Reading a Strand and a Helix: Swaps in a Nanobody Against a PqqD-Family Chaperone

The chemical problem here is a surface of two halves. One is a strand that offers its backbone for pairing, with two tyrosines along it. The other is a helix that presents greasy leucines beside a glutamate, and ends in a small alanine and a threonine. A binder has to satisfy backbone polarity, fill a greasy patch and cope with acidic charge, all within a few residues. The target is the PqqD-family chaperone of lasso peptide biosynthesis from Oscillatoriales, possibly one domain of it, and the binder is a nanobody. Every structure and every verdict on binding in this talk was computed, and none should be taken for a laboratory result.

Target sequence: MITQQSVVTIAPDRLASELEGEMVVLDLKSGAYYGLNEVGTDIWKAIEEPKSVSEVIEIVVTKYDVEKEQCKQDTIALLQELEATGLIEVKDAAMA
Starting nanobody: QVQLVESGGGLVQAGGSLRLSCAASGRTESIAVMGWFRQAPGKEREFVAAIIVATGNTYYADSVKGRFTISRDNAKNTVYLQMNSLKPEDTAVYYCAATNYISSGGRSKADYTYWGQGTQVTVSS

The predicted pose of the binder on its target:
């Protein structure tokens, strides 16, 4: 369960390459590759060091000057998709 | 490279039901979002429904909420659109779409890379 207190990190065995502000991420185990747009790329780069979800939201809000509640919802949804896809790992606040 | 093939279109009376299928082939392991769009004569292609492969989360256009259901069979790389309570205004060519981009919704046609050839749905009064 992802909350604002959750800590997110890049999953092991992923290769990422950036071109023109977008990113391609390869899952070495499955051979699948995924695209990330500019916002997704910024989030990926931010969590190359472990970060709380609230920290990630603040990075996006600051960079894109967007309404914070909508940004929170969109960021959490993106992180949920990344976790379900297997590209990131999430540590629950209760487990940290 | 992904190929999408729609099926299940046809003629149906108002109030009836149809189920559309979209079979994906090729590099299907990289598909992140699949969706359905439709285009009526003289109109732009409009969003109908989308499913996020990894989460199973679904999104619908307001005009179809409660009547249409998108679902996916991972084992067959096939997405379905169950269309109930059909109305004449649902008449259109329905297109399946897919992308490998991870996103929060897939509600815009610009978000999609791969498209099927379309299947005609005609709802008679």
């Amino acid at each position: 369960m992802i909350t604002q207190q959750s800590v997110v990190t890049i999953a092991p065995d992923r290769l990422a390459s950036e071109l023109e502000g977008e990113m391609v991420v390869l899952d070495l185990k499955s051979g699948a590759y995924y695209g990330l747009n500019e916002v997704g790329t910024d989030i990926w780069k931010a969590i190359e060091e472990p970060k709380s979800v609230s920290e990630v939201i603040e990075i996006v809000v600051t960079k894109y000057d967007v309404e914070k509640e909508q940004c929170k919802q969109d960021t959490i949804a993106l992180l949920q998709e990344l976790e379900a896809t297997g590209l990131i790992e999430v540590k629950d606040a209760a487990m940290a | 490279q992904v190929q999408l093939v729609e099926s299940g279109g046809g003629l149906v009376q108002a109030g009836g039901s149809l189920r559309l299928s979209c079979a994906a082939s090729g590099r299907t392991e990289s598909i992140a979002v699949m969706g359905w769009f439709r285009q009526a004569p003289g109109k732009e292609r409009e969003f109908v429904a989308a499913i996020i492969v990894a989460t199973g989360n679904t999104y619908y256009a307001d005009s179809v909420k409660g009547r249409f259901t998108i679902s996916r069979d991972n084992a067959k790389n096939t997405v379905y659109l169950q269309m109930n309570s059909l109305k004449p205004e649902d008449t259109a060519v329905y297109y399946c779409a897919a992308t490998n981009y991870i996103s929060s919704g897939g509600r815009s046609k610009a978000d999609y890379t791969y498209w099927g050839q379309g299947t005609q749905v005609t709802v008679s009064s």

Residues are numbered sequentially along each chain. On the target, the strand residues that matter are G31 to L36, and the helix contributes L78, E81, L82, A84 and T85. The starting nanobody reached them mostly through CDR3, where N100 and I102 paired backbone to backbone with target G35. In CDR1, E29 sat against A32 and S30 hydrogen-bonded to the backbone of Y33. In CDR2, I52 and T55 lay against E81, and A54 against A84 and T85.

The first candidate was Y101R + I102L + S103G, three neighbours in CDR3. Y101 had hydrogen-bonded to target E22 and also touched G35 and L36. I102 had sat among Y34, L36, E81 and L82, and S103 had made a backbone hydrogen bond to E81. The trio was predicted to improve binding and became the incumbent. R101 now formed a salt bridge with E22, L102 kept most of its neighbours and its pairing with G35, and G103 kept its bond to E81. N100 also gained a hydrogen bond to the backbone of Y33. Opposite charge at E22 may have helped, though three swaps arrived together and none can be credited alone.

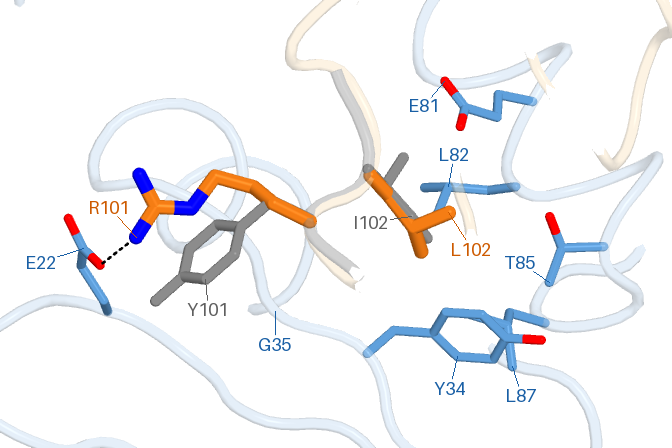
I102L and Y101R, with the old side chains in gray, the new ones in orange and target residues, including E22, Y34, G35 and E81, in blue. Here and below, any dashes link polar atoms that lie close in one sampled model; only those that persist from model to model count as bonds in the text.

Next came S30F + R101K + L102S. In the incumbent, S30 bonded to the backbone of Y33, R101 held its salt bridge with E22, and L102 lay against Y34, L36 and E81. This candidate scored far below the incumbent, which stayed in place. The model could not settle on a reliable placement, so there are no new contacts to read. Replacing a greasy leucine with a small polar serine is a plausible cost, but the three swaps cannot be separated.

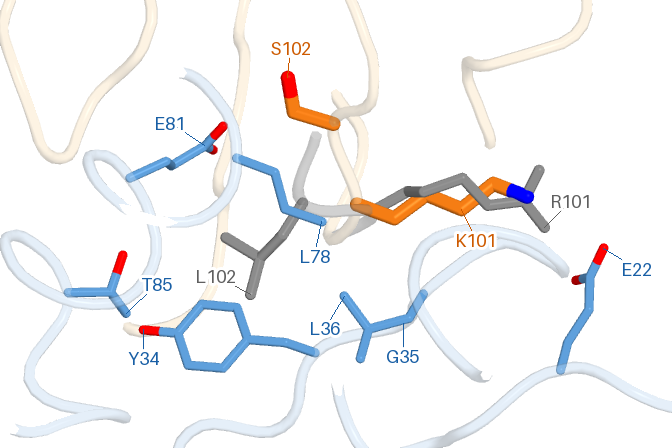
L102S and R101K laid onto the earlier design's pose, near target residues E22, Y34, L36 and E81.

The next candidate was a single swap in CDR2, I52K. I52 had rested against E81 on the target's helix, a greasy side chain beside an acid. I52K was predicted to be beneficial, and it was carried forward as the new incumbent. K52 stayed against E81 and added a salt bridge to it. With nothing else changed, the gain belongs to this swap, and the likely reason is the attraction between lysine's positive charge and the glutamate.

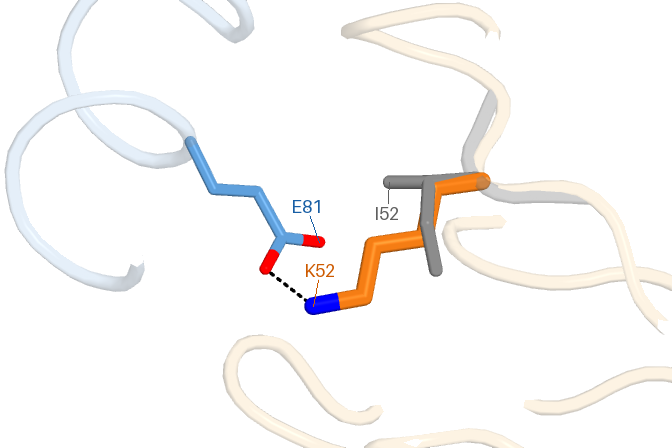
I52K beside target residue E81.

Then CDR3 again: L102V + G103A + Y114F. L102 filled the space by Y34, L36 and E81, G103 bonded through its backbone to E81, and Y114 only grazed Y33. By the model, this candidate was much less likely to bind, and the incumbent held. V102 kept its pairing with G35 but no longer touched L36. A103 now touched L78, and its backbone bond had moved from E81 to N37. S30 lost its packing against Y33, and F114 had no lasting contact. The extra methyl at 103 may have crowded the loop, but the swaps came as a set.

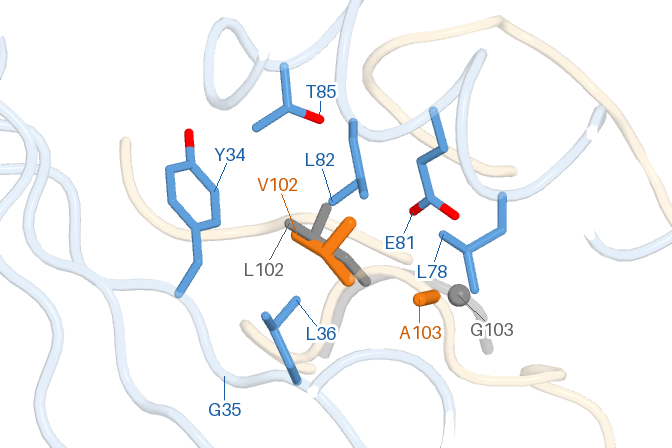
L102V and G103A, with target residues Y34, L36, L78 and E81 among those drawn.

S30Y + A32F + R101M followed. S30 bonded to the backbone of Y33 and rested against it, A32 lay at the margin of Y34 and E81, and R101 held E22. The candidate was strongly inferior by the score, and the incumbent stayed. Again the model gave no trustworthy placement. Two small CDR1 residues had become large aromatics, which may not have fitted, while methionine gave up the charge facing E22; the result cannot say which mattered.

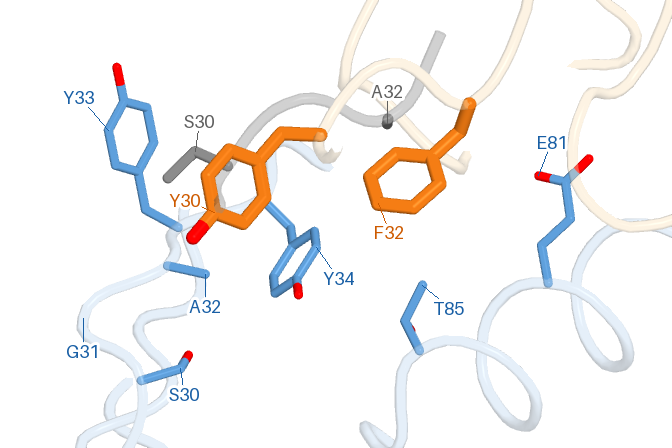
S30Y and A32F, near target residues A32, Y33, Y34 and E81.

R101K + L102I + Y114E was gentler in two of its three swaps. The old residues were the same R101 on E22, L102 in its greasy setting, and Y114 at the fringe of Y33. The candidate was predicted to be neutral, so the incumbent was kept. K101 preserved the salt bridge with E22, and I102 kept all of L102's contacts while adding L82 and T85. E114 touched nothing steadily. Charge at 101 and greasy bulk at 102 were both conserved, which would fit a level result.

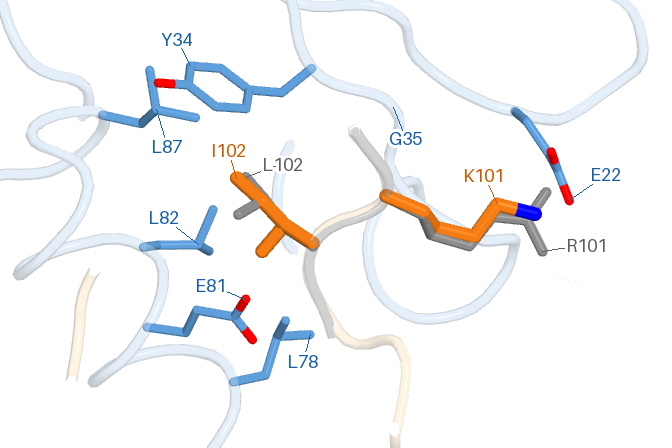
L102I and R101K, with target residues E22, Y34, G35 and E81 among those drawn.

G106A + D111F lay farther along CDR3, where neither old residue had a steady contact with the target. The pair scored above the incumbent and replaced it. Neither A106 nor F111 touched the target either. Elsewhere, the binder's A32 now packed against Y34, while the salt bridge between R101 and E22 disappeared. The contacts do not explain the gain. An effect on the shape of the loop is possible, but that is a guess, and the two swaps were never separated.

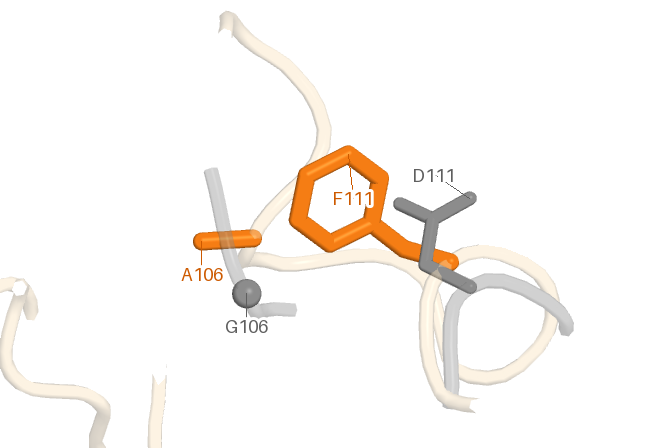
G106A and D111F, with no target residue close enough to be drawn.

K52Y + R101F + L102F put three aromatics in at once. K52 had its salt bridge with E81, R101 now merely brushed G35, and L102 sat by Y34, L36 and E81. Binding was predicted to be severely impaired, and the incumbent remained. No dependable placement emerged. Losing the charge opposite E81 is one likely cost, with the added bulk at 102 another possibility that this candidate cannot isolate.

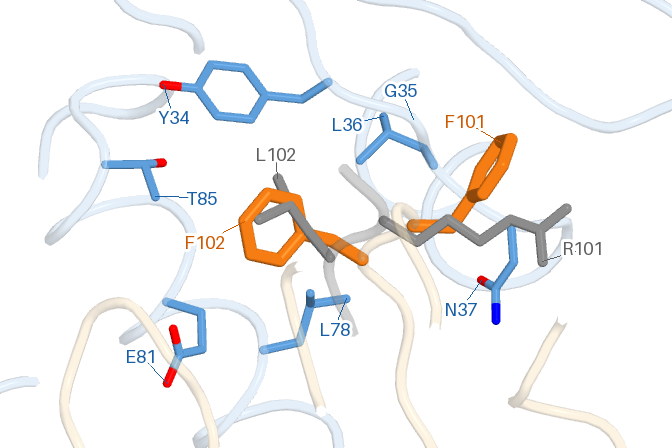
L102F and R101F, near target residues Y34, G35, L36 and E81.

S30W stood alone. S30, in CDR1, made a side-chain hydrogen bond to the backbone of Y33 and packed on that tyrosine. The swap was predicted to be strongly deleterious, and the incumbent was unchanged. Yet W30 was not short of contacts: it bonded to the backbone of G31 and lay against A32 and Y33. The contact list alone does not account for the drop; the likeliest reason is that so large a side chain fits poorly where a serine had been.

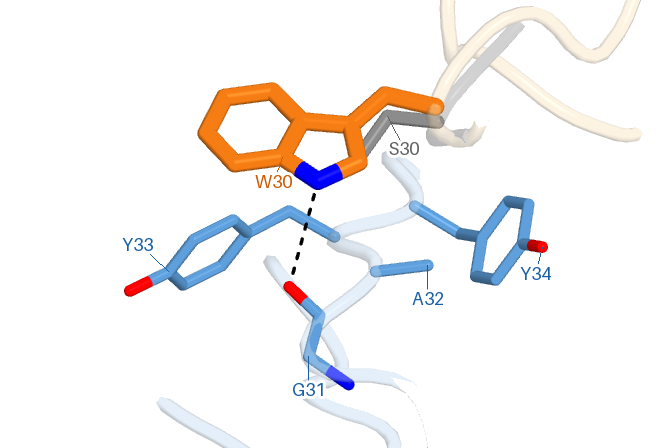
S30W, near target residues G31, A32, Y33 and Y34.

G103A + Y114R returned to CDR3. G103 had its backbone bond to E81, and Y114 little more than a glancing touch on Y33. The candidate scored far below the incumbent, which was retained. A103 kept the bond to E81 and added contact with L78, E29 gained a backbone bond to Y34, and R114 found no steady partner. On paper little was lost, so the contacts leave the result unexplained. Crowding by the methyl at 103 remains a possibility, as does some effect of R114.

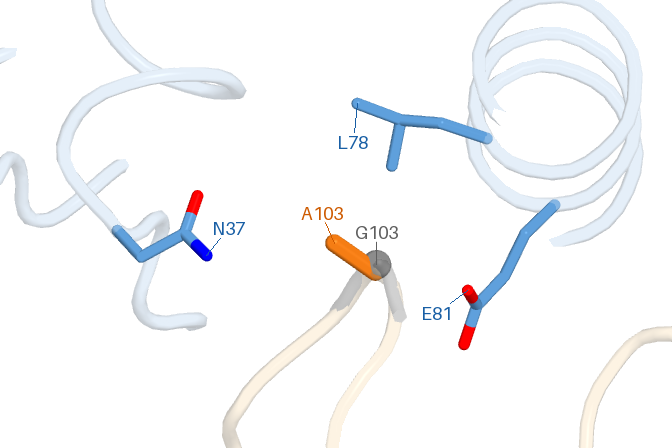
G103A, near target residues N37, L78 and E81.

L102I was now taken by itself. L102 packed on Y34, L36 and E81 and paired with G35. The swap made no real difference by the score, and the incumbent stayed. I102 kept every one of those contacts and reached L82 and T85 as well. Leucine and isoleucine are equally greasy and the same size, which probably explains the tie.

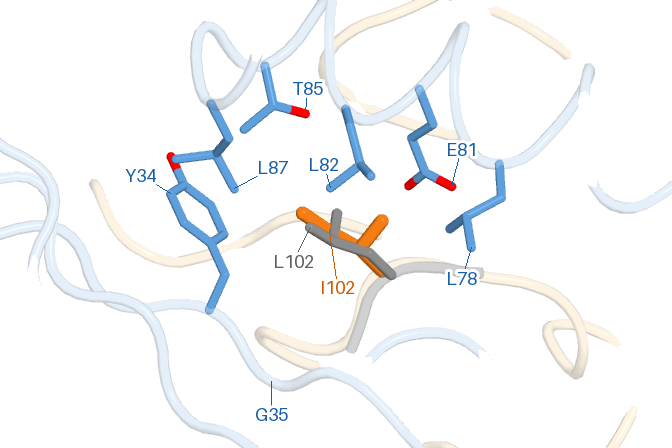
L102I, with target residues Y34, G35, E81 and L82 among those drawn.

L102V, also alone, started from the same contacts. It was inferior by the score, though not drastically, and was not carried forward. V102 still touched Y34, L36 and E81, added L82 and kept the pairing with G35. The contacts look intact, so the inference rests on size: valine is one carbon smaller and may fill the greasy space less well.

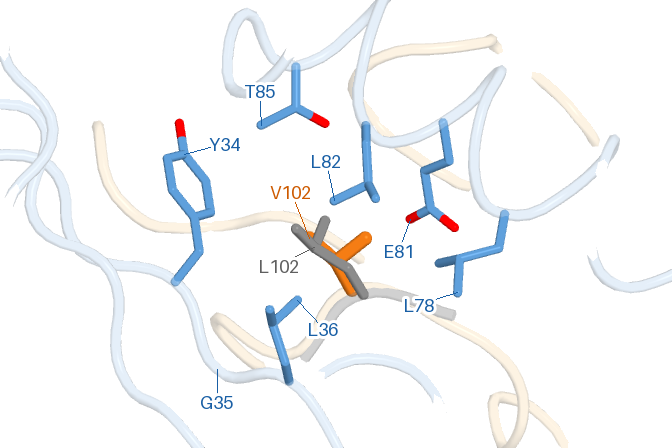
L102V, with target residues Y34, L36, E81 and L82 among those drawn.

K52L + L102I + G103A touched three positions already met: K52 with its salt bridge to E81, L102 in the greasy patch, and G103 with its backbone bond to E81. The candidate was much less likely to bind, by the model, and the incumbent held. No confident placement came out. Since L102I was neutral alone, suspicion falls on the other two, and K52L removes the charge that faced E81.

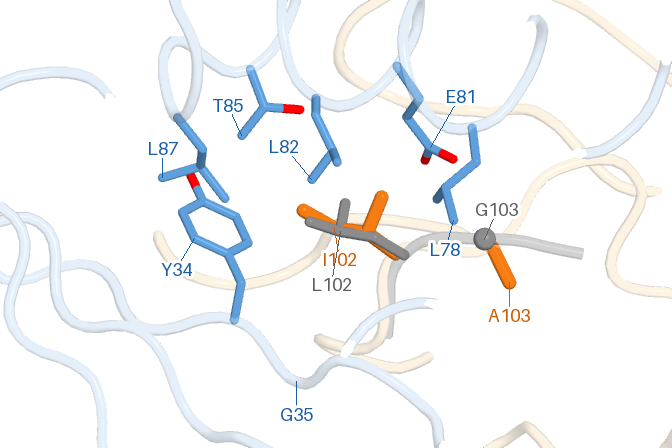
L102I and G103A, with target residues Y34, G35, L78 and E81 among those drawn.

A54D was a single swap in CDR2, where A54 nestled against A84 and T85 at the end of the target's helix. It was predicted to be deleterious, and the incumbent stayed. D54 kept both contacts and even gained a hydrogen bond to T85. That bond evidently did not pay its way in the model, perhaps because a charged group was placed against the greasy methyl of A84.

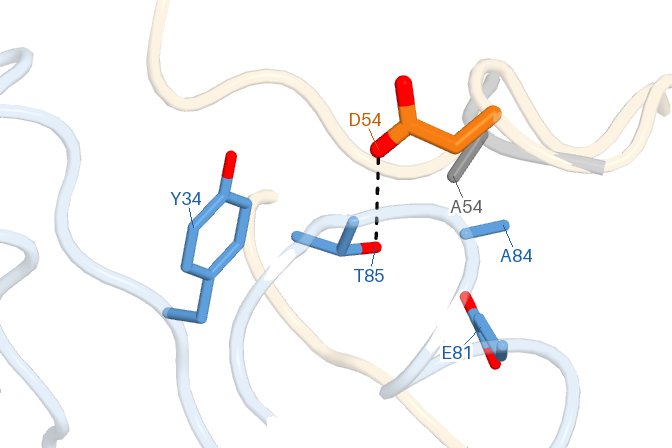
A54D, near target residues Y34, E81, A84 and T85.

S30R + L102I paired a CDR1 swap with a familiar CDR3 one. S30 bonded to the backbone of Y33 and packed on it; L102 held its usual place. The candidate was far inferior by the score, leaving the incumbent as it was. R30 still bonded to and packed on Y33, and I102 again reached L82 and T85, but N100 lost its packing on Y33. With L102I neutral alone, S30R is the likelier culprit, and its size is the simplest explanation.

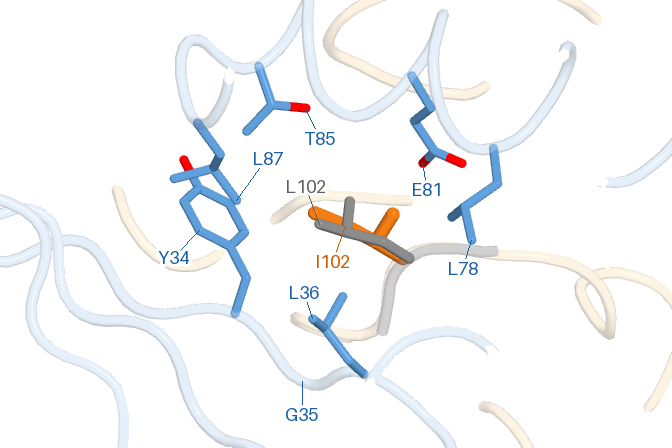
L102I, with target residues Y34, L36, E81 and T85 among those drawn.

A54L + L102I had the same structure: A54 against A84 and T85, L102 against Y34, L36 and E81. It was predicted to impair binding badly, and the incumbent was kept. L54 touched Y34 and T85 but no longer A84, while I102 picked up L78 and L82. Suspicion again falls on the partner of L102I: leucine is probably too bulky where alanine had fitted.

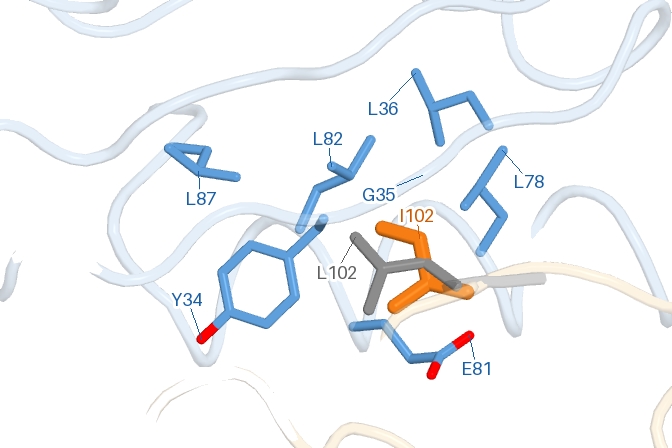
L102I, with target residues Y34, L36, L78 and E81 among those drawn.

The best design overall was therefore the start plus Y101R, I102L, S103G, I52K, G106A and D111F, predicted to be far superior to where it began.

Best design: QVQLVESGGGLVQAGGSLRLSCAASGRTESIAVMGWFRQAPGKEREFVAAIKVATGNTYYADSVKGRFTISRDNAKNTVYLQMNSLKPEDTAVYYCAATNRLGSGARSKAFYTYWGQGTQVTVSS

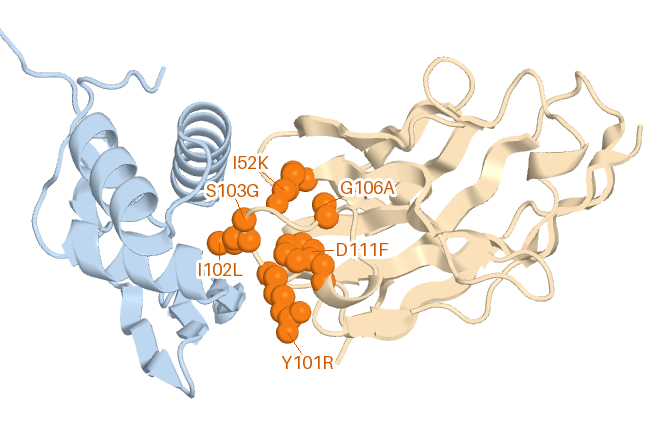
The whole final complex, with the target in pale blue, the binder in pale orange and the side chains that differ from the start as orange spheres.

What does this target want from a binder? The predictions favor a positive charge at 52, facing E81: lysine gained there alone, and both candidates that removed it fell far, though in company. At 102 they favor a greasy side chain of leucine's size. Isoleucine matched it, valine was worse, and serine and phenylalanine appeared only in poor combinations. Position 30 favors a small serine that can reach the backbone of Y33; tryptophan was strongly disfavored alone, and phenylalanine, tyrosine and arginine fared no better in combinations. Position 54 favors a small, uncharged alanine, since aspartate lost alone and leucine very probably did.

Other lessons are softer. Glycine at 103 looks preferable to alanine, which sat in three poor candidates but was never tested alone. A basic residue at 101 can meet E22, yet the best design no longer shows that salt bridge, so it seems helpful at most. N100, never changed, ties the loop to Y33, Y34 and G35 and is worth keeping. The gain from G106A + D111F is a reminder that residues away from the target can matter to the prediction for reasons the contacts do not show. Above all, avoid bulk at 30 and 54, and do not assume that an extra contact means a better predicted binder.